Side-chain substitutions in a minibinder against an archaeal clan AA aspartic protease

The site on this archaeal clan AA aspartic protease poses a mixed chemical problem: hydrophobic side chains lie among acidic ones, beside exposed backbone groups that need hydrogen-bond partners. A binder has to compensate for the water it displaces from the polar groups while fitting the nonpolar surface. All structures and effects on binding described here come from computation, and none has been measured.

Target sequence: MNPYFLDDIPVLEVIIKNPVMNKVFPSEGTVIAILDTGFEGFLLIPEDVFKQLSFDELSLEQRELILANSLSIRSTGTFGEVVIPSLKNRFDGFIETIKGIEEIVVGTELIEKLRLTLDYCTRRIEVKSCKEV

Starting binder, 67 residues: NRARTRKEAVNMALRYMKGIMRRYGLSLLTIVRVPRGKELTVTFTLRTRRGVIFDISITYLVENPDQ

A model of the two together, with the target as the first chain:
């Protein structure tokens, strides 16, 4: 329901939508996404999920991610929706894929829209929308 | 399979699946969970070294599903 630690990794349960093509992943339930404050994007997904959502049928943009040591990688993506059922809220943002990525990753562009508390000492995670009091 | 909470069930499923993945050299793609009452089904989408994609599902009876 809320974010929690899965094998010591903070995760969030999400539903990913292509609102233009009216596609949803997963078709039932939620998928596990890794919370990664080191990813400076909105949502990173595997190519298989990207294609299943028919994002590759939309107008695609490429972005450049600069790594440590000035190496760069290129992503391909488009805008879509992420639903977080535990918050009863949805967020729009750039959903992208990179060759060889095998995980679904939530980055700072989504995290910055949340009130997120990560307490590794007590293994507690809290998340709320920035609009909630 | 039994668990106290839904997150415990996902953690138990992942630990079991990591052993299978290591033994057979499988890559993990996605983890999907579907709650139905006190039952929770955790589905792992996996890939073999040759690129074959398939699913394995594990269902748990969860004692405290709202925790």
């Amino acid at each position: 329901m809320n974010p929690y630690f899965l094998d010591d990794i903070p995760v969030l349960e999400v539903i990913i939508k292509n609102p233009v093509m009216n596609k949803v992943f997963p078709s039932e339930g939620t998928v596990i996404a890794i919370l990664d404050t080191g990813f400076e994007g909105f949502l990173l997904i595997p190519e298989d999920v990207f294609k299943q959502l028919s994002f590759d049928e939309l107008s695609l943009e490429q972005r450049e991610l600069i790594l440590a040591n000035s190496l760069s990688i290129r992503s391909t993506g488009t805008f879509g929706e992420v639903v977080i059922p535990s918050l009863k809220n949805r967020f729009d943002g750039f959903i992208e894929t990179i060759k060889g990525i095998e995980e679904i990753v939530v980055g700072t562009e989504l995290i910055e829209k949340l009130r997120l508390t990560l307490d590794y000492c007590t293994r507690r995670i809290e998340v709320k929308s920035c609009k909630e009091v | 399979n039994r668990a106290r909470t839904r997150k415990e069930a996902v953690n138990m499923a992942l630990r079991y699946m990591k052993g299978i993945m290591r033994r057979y050299g499988l890559s993990l793609l996605t983890i999907v969970r579907v709650p139905r009452g006190k039952e929770l089904t955790v589905t792992f989408t996996l890939r073999t070294r040759r690129g074959v994609i398939f699913d394995i599902s594990i269902t748990y009876l969860v004692e405290n599903p709202d925790q």

Helix 1 of the binder lies against target residues Y4 to D7. Binder strand 1 pairs with the backbone of target T30 and I32, and binder K18, R33, R36 and R47 form salt bridges with target D7, E13, E28 and D48, respectively. Each variant is compared with its parent sequence, the best design up to that point, and all substitutions are in the binder.

The predicted effect of K to R at position 18 with L to V at position 28 is a reduction in binding. In the parent, K18 in helix 1 pairs with target D7, and L28 in strand 1 grazes target E102. The variant cannot be placed reliably on the target, so contacts offer no explanation.

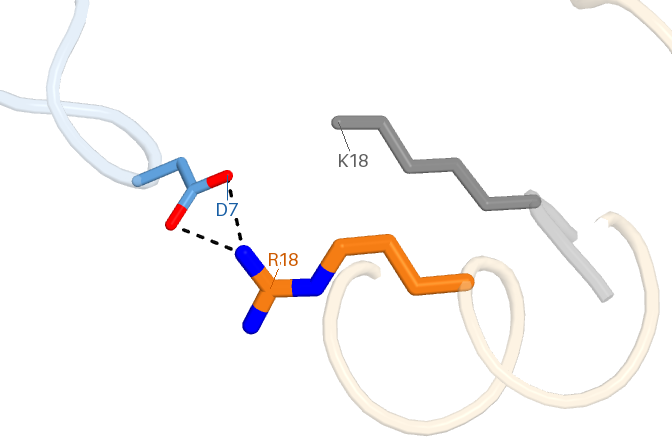
K to R at position 18 beside target D7, with the old side chain gray, the new one orange and the target blue. These views use one predicted model apiece and draw its polar contacts as dashes; a bond that most other predictions lack is treated as absent in the text.

Modelled binding after R to V at position 33 is far better than that of the parent sequence. This strand 1 residue keeps its backbone hydrogen bond to target T30 and its packing on target E13, and now also meets target I32. Its salt bridge to E13 passes to binder R6. Valine's branched side chain suits a strand and plausibly adds nonpolar contact without leaving the acid unpaired. V33 is carried forward.

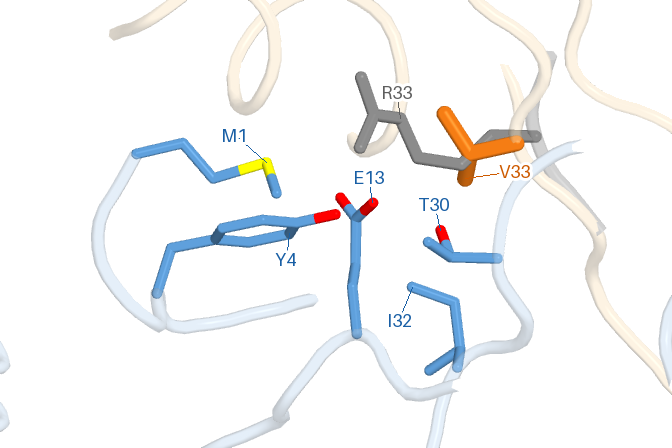
R to V at position 33, with target M1, Y4, E13, T30 and I32.

The computed outcome of N to S at position 11, I to M at position 31 and V to Q at position 34 is a loss of binding. In helix 1, the shorter serine gives up hydrogen bonds to the backbone of target F5 and D7. In strand 1, M31 keeps its contacts with target I32 and adds target L6, but Q34 loosens from target E28, and binder T30 leaves target V31. These losses seem to outweigh the added contact.

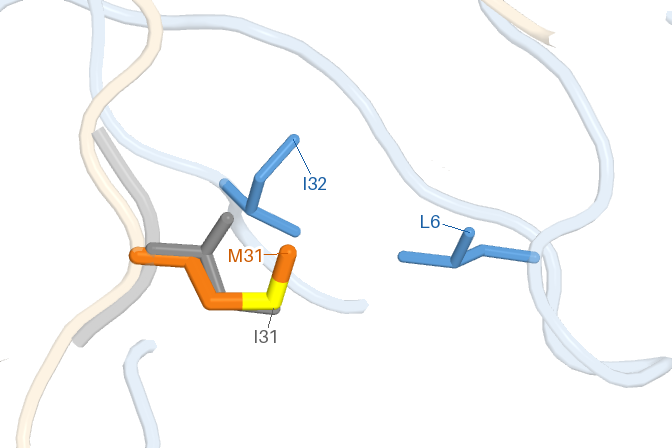
I to M at position 31, with target L6 and I32.

In the model, N to Q at position 11 appears to impair binding. Glutamine retains packing on target L6 and the bond to the target F5 backbone, but loses the bond to target D7. In this parent, the extra methylene probably puts the amide out of position to make both.

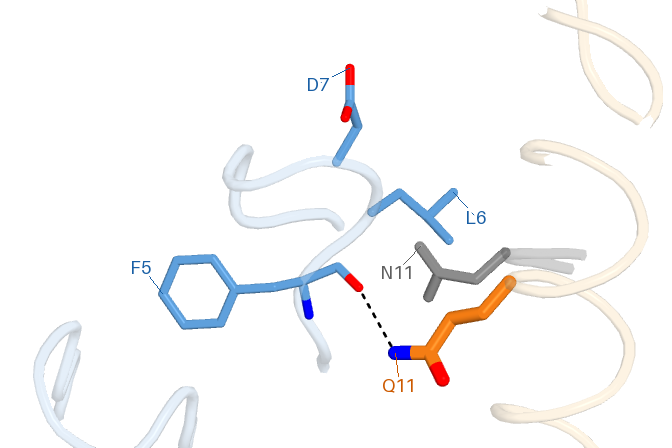
N to Q at position 11, with target F5, L6 and D7.

The predicted effect of K to Q at position 7 is neutral. This helix 1 residue still rests on target Y4 and gains a hydrogen bond to the target F5 backbone, which may only repay the cost of displacing water. The parent is retained.

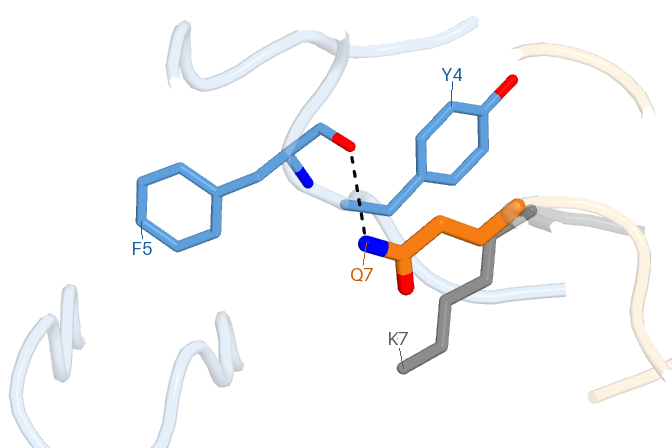
K to Q at position 7, with target Y4 and F5.

Expected binding after V to K at position 10 and L to A at position 29 is worse than the parent's. In helix 1, V10 covers target Y4 and L6, whereas K10 leaves L6 and pairs with target E13. Binder R6 loses that same partner, so one salt bridge apparently just replaces another. Binder L14 gains contact with target D7, but binder K7 leaves Y4 and binder N11 loses its bond to target F5. Position 29 in strand 1 only brushes target E102 in either form.

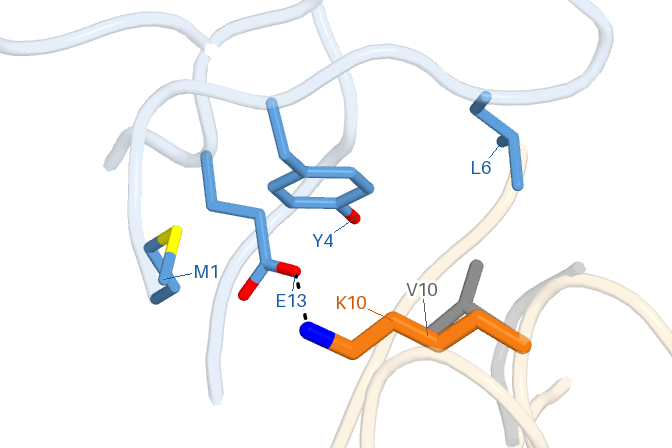
V to K at position 10, with target M1, Y4, L6 and E13.

The modelled outcome of V to P at position 10 with I to L at position 31 is a loss of binding. Proline keeps target Y4 but loses target L6, and its lack of a backbone NH may disturb the helix. L31 preserves the contacts with target I32, although binder T30 separates from target V31. Either substitution could be responsible.

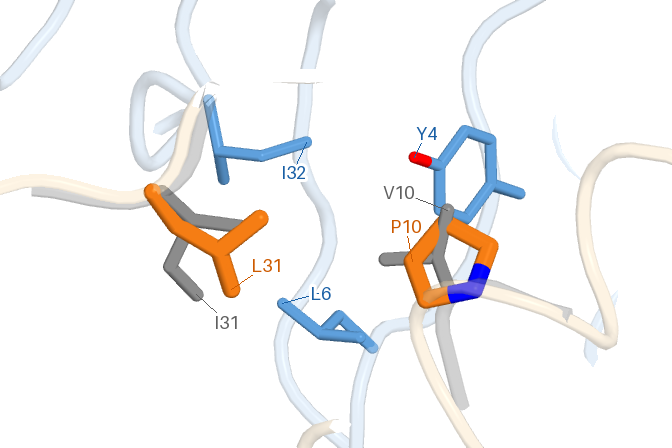
I to L at position 31 and V to P at position 10, with target Y4, L6 and I32.

Y to F at position 60 appears to have no effect on predicted binding. Neither ring makes lasting contact with the target from this strand 3 position, so the hydroxyl seems dispensable. The parent keeps Y60.

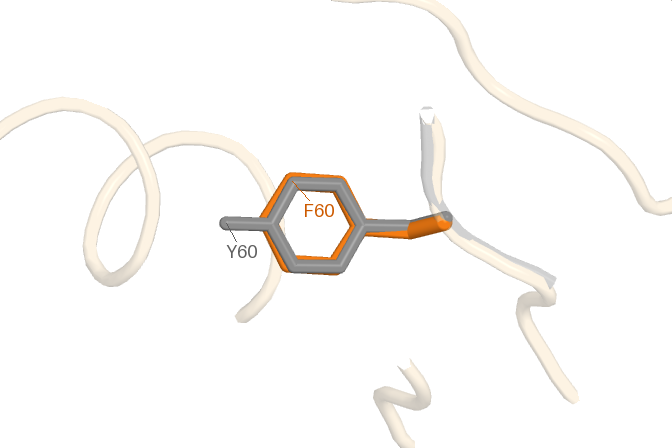
Y to F at position 60, with no target residue near enough to draw.

The computed effect of K to N at position 18 with V to T at position 33 is a large reduction in binding. N18 loses the salt bridge to target D7. T33 keeps the backbone pairing but exchanges packing on target E13 and I32 for hydrogen bonds to target E13 and T30. Threonine resembles valine in shape, so polarity here may be costly, although this variant alone cannot separate the two substitutions.

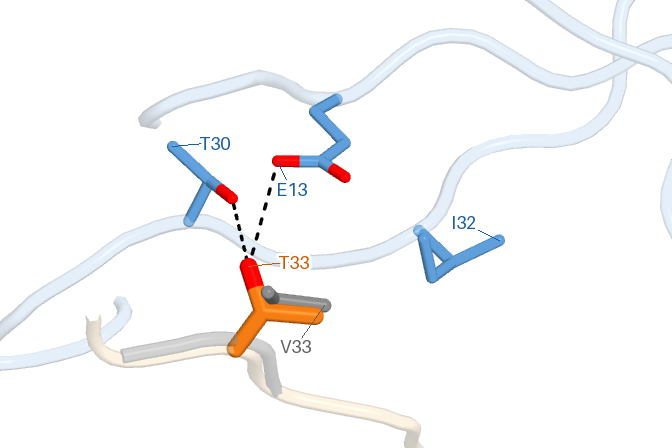
V to T at position 33, with target E13, T30 and I32.

Predicted binding after K to Q at position 7, N to Q at position 11 and I to R at position 56 is better than that of the parent sequence. Q7 stays on target Y4 and bonds to the target F5 backbone. Q11 stays on target L6 and bonds to both the backbone and side chain of target D7. Neither glutamine helps alone, so they may succeed by sharing the backbone sites that N11 served. R56 in strand 3 has no persistent target contact, but could contribute through its charge. All three are carried forward.

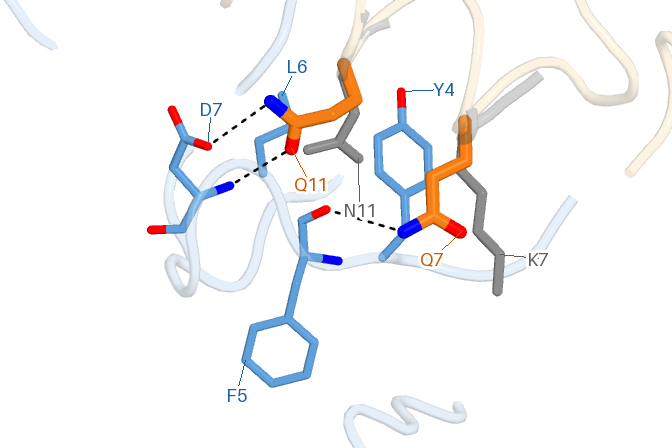
N to Q at position 11 and K to Q at position 7, with target Y4, F5, L6 and D7.

The expected outcome of S to T at position 27, T to K at position 30 and V to I at position 34 is a large loss of binding. Of these strand 1 residues, T27 still skims target E102 and I34 still lies against target E28. K30 keeps target F25 but leaves target V31, reaching instead to target V49 and a salt bridge with target D48. Losing a compact, strand-favoring residue here is a plausible cause, though not an isolated one.

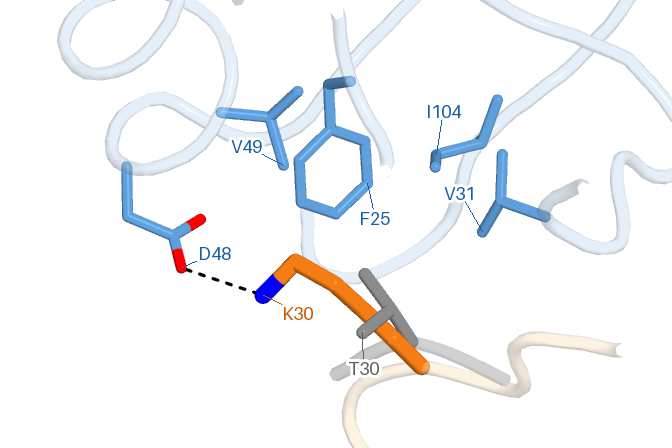
T to K at position 30, with target F25, V31, D48, V49 and I104.

K to H at position 38 with T to D at position 48 appears to improve modelled binding. These positions, in a loop and in strand 2 respectively, have no stable target contact before or after, so the interface does not explain the gain. Both substitutions enter the parent sequence.

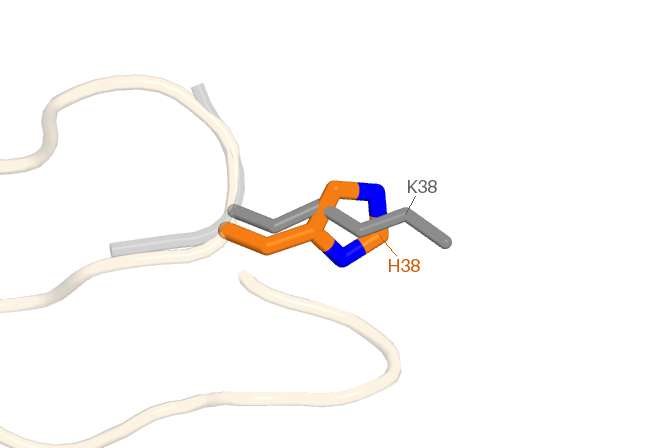
K to H at position 38, with no target residue within drawing range.

The predicted effect of L to F at position 14 with D to E at position 66 is neutral. In helix 1, the larger F14 adds target D7 to the existing contact with target L6. Binder Q11 shifts its hydrogen bonding from D7 to the target F5 backbone, which binder Q7 releases, so extra packing may offset lost bonds. Loop position 66 remains marginal to target M1. Neither substitution is kept.

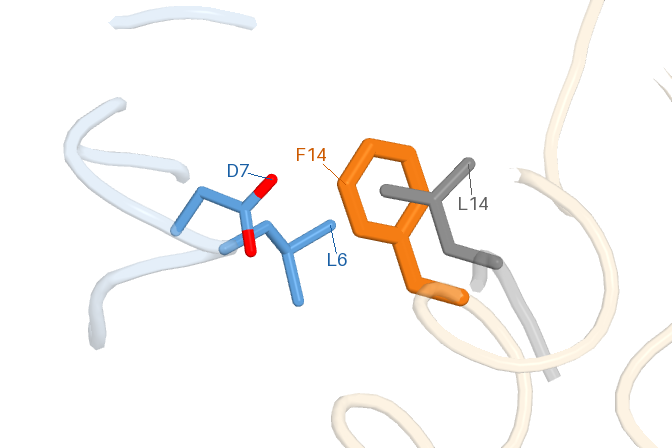
L to F at position 14, with target L6 and D7.

Computed binding after K to N at position 18 alone is on par with the parent's. The salt bridge to target D7 disappears, as does a hydrogen bond from binder S27 to target E102. Both seem to contribute little, which points to T33 as the main liability in the earlier pair, although the parent has since changed. K18 stays.

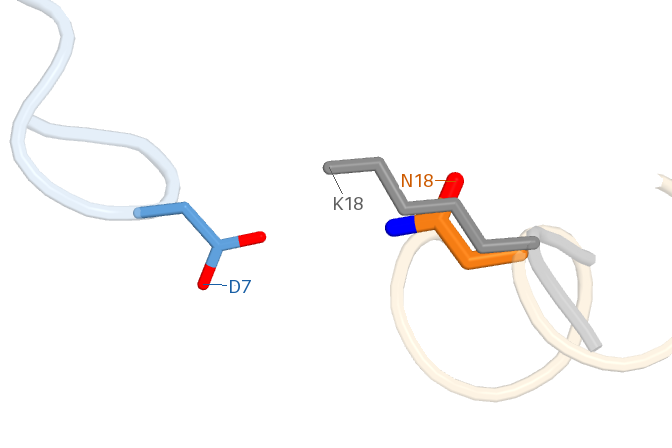
K to N at position 18, with target D7.

The modelled outcome of Q to P at position 7, Q to N at position 11 and V to K at position 33 is a large loss of binding. P7 touches target M1 and Y4 but has no hydrogen bond to target F5, while N11 again bonds to the backbone of target F5 and D7. K33 loses target I32 and takes the salt bridge with target E13 from binder R6. This return to the starting arrangement probably hurts, and proline may also strain the helix.

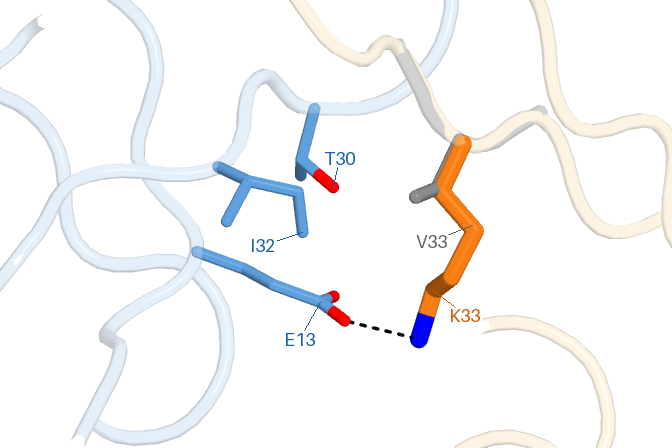
V to K at position 33, with target E13, T30 and I32.

L to E at position 28 with V to A at position 33 appears to impair predicted binding. Alanine keeps the backbone bond to target T30 but seems too small to reach target E13 and I32. E28 scarcely contacts target E102, though repulsion between the two acids could add to the loss.

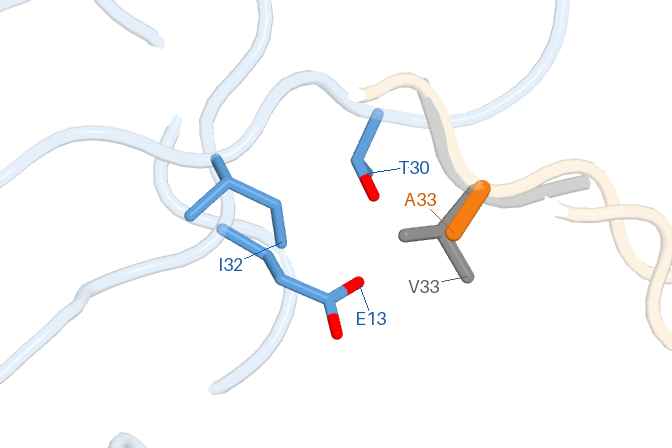
V to A at position 33, with target E13, T30 and I32.

The best design overall carries Q7, Q11, V33, H38, D48 and R56. It is predicted to bind far better than the starting design, and its interface is modelled with confidence.

Final sequence: NRARTRQEAVQMALRYMKGIMRRYGLSLLTIVVVPRGHELTVTFTLRDRRGVIFDRSITYLVENPDQ

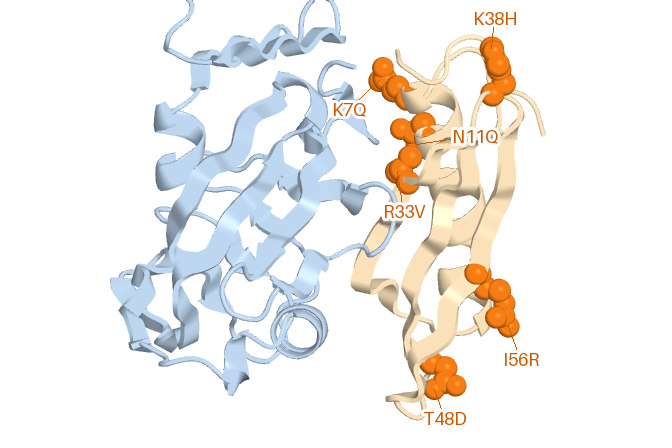
The whole final complex, with the target pale blue, the binder pale orange and side chains that differ from the start as orange spheres.

The predictions favor a binder strand that pairs, through positions 31 and 33, with the backbone of target I32 and T30. The clearest preference is for a compact, branched, nonpolar side chain at position 33: valine reaches target I32 and leaves binder R6 to pair with target E13. Arginine fares far worse there, and variants containing lysine, threonine or alanine also lose, each alongside other substitutions. The favored strand also keeps branched T30, I31, V32 and V34 against the target.

On helix 1, the predictions favor nonpolar residues at positions 10 and 14 over target L6, and amides at positions 7 and 11 for the backbone of target F5 and D7, with glutamines best as a pair in the company of binder R56. Binder R36 and R47 pair with target E28 and D48 but are untested, while the K18 salt bridge appears dispensable. The combined variants argue against proline in this helix, and against trading close nonpolar packing for a lysine salt bridge at positions 10, 30 or 33.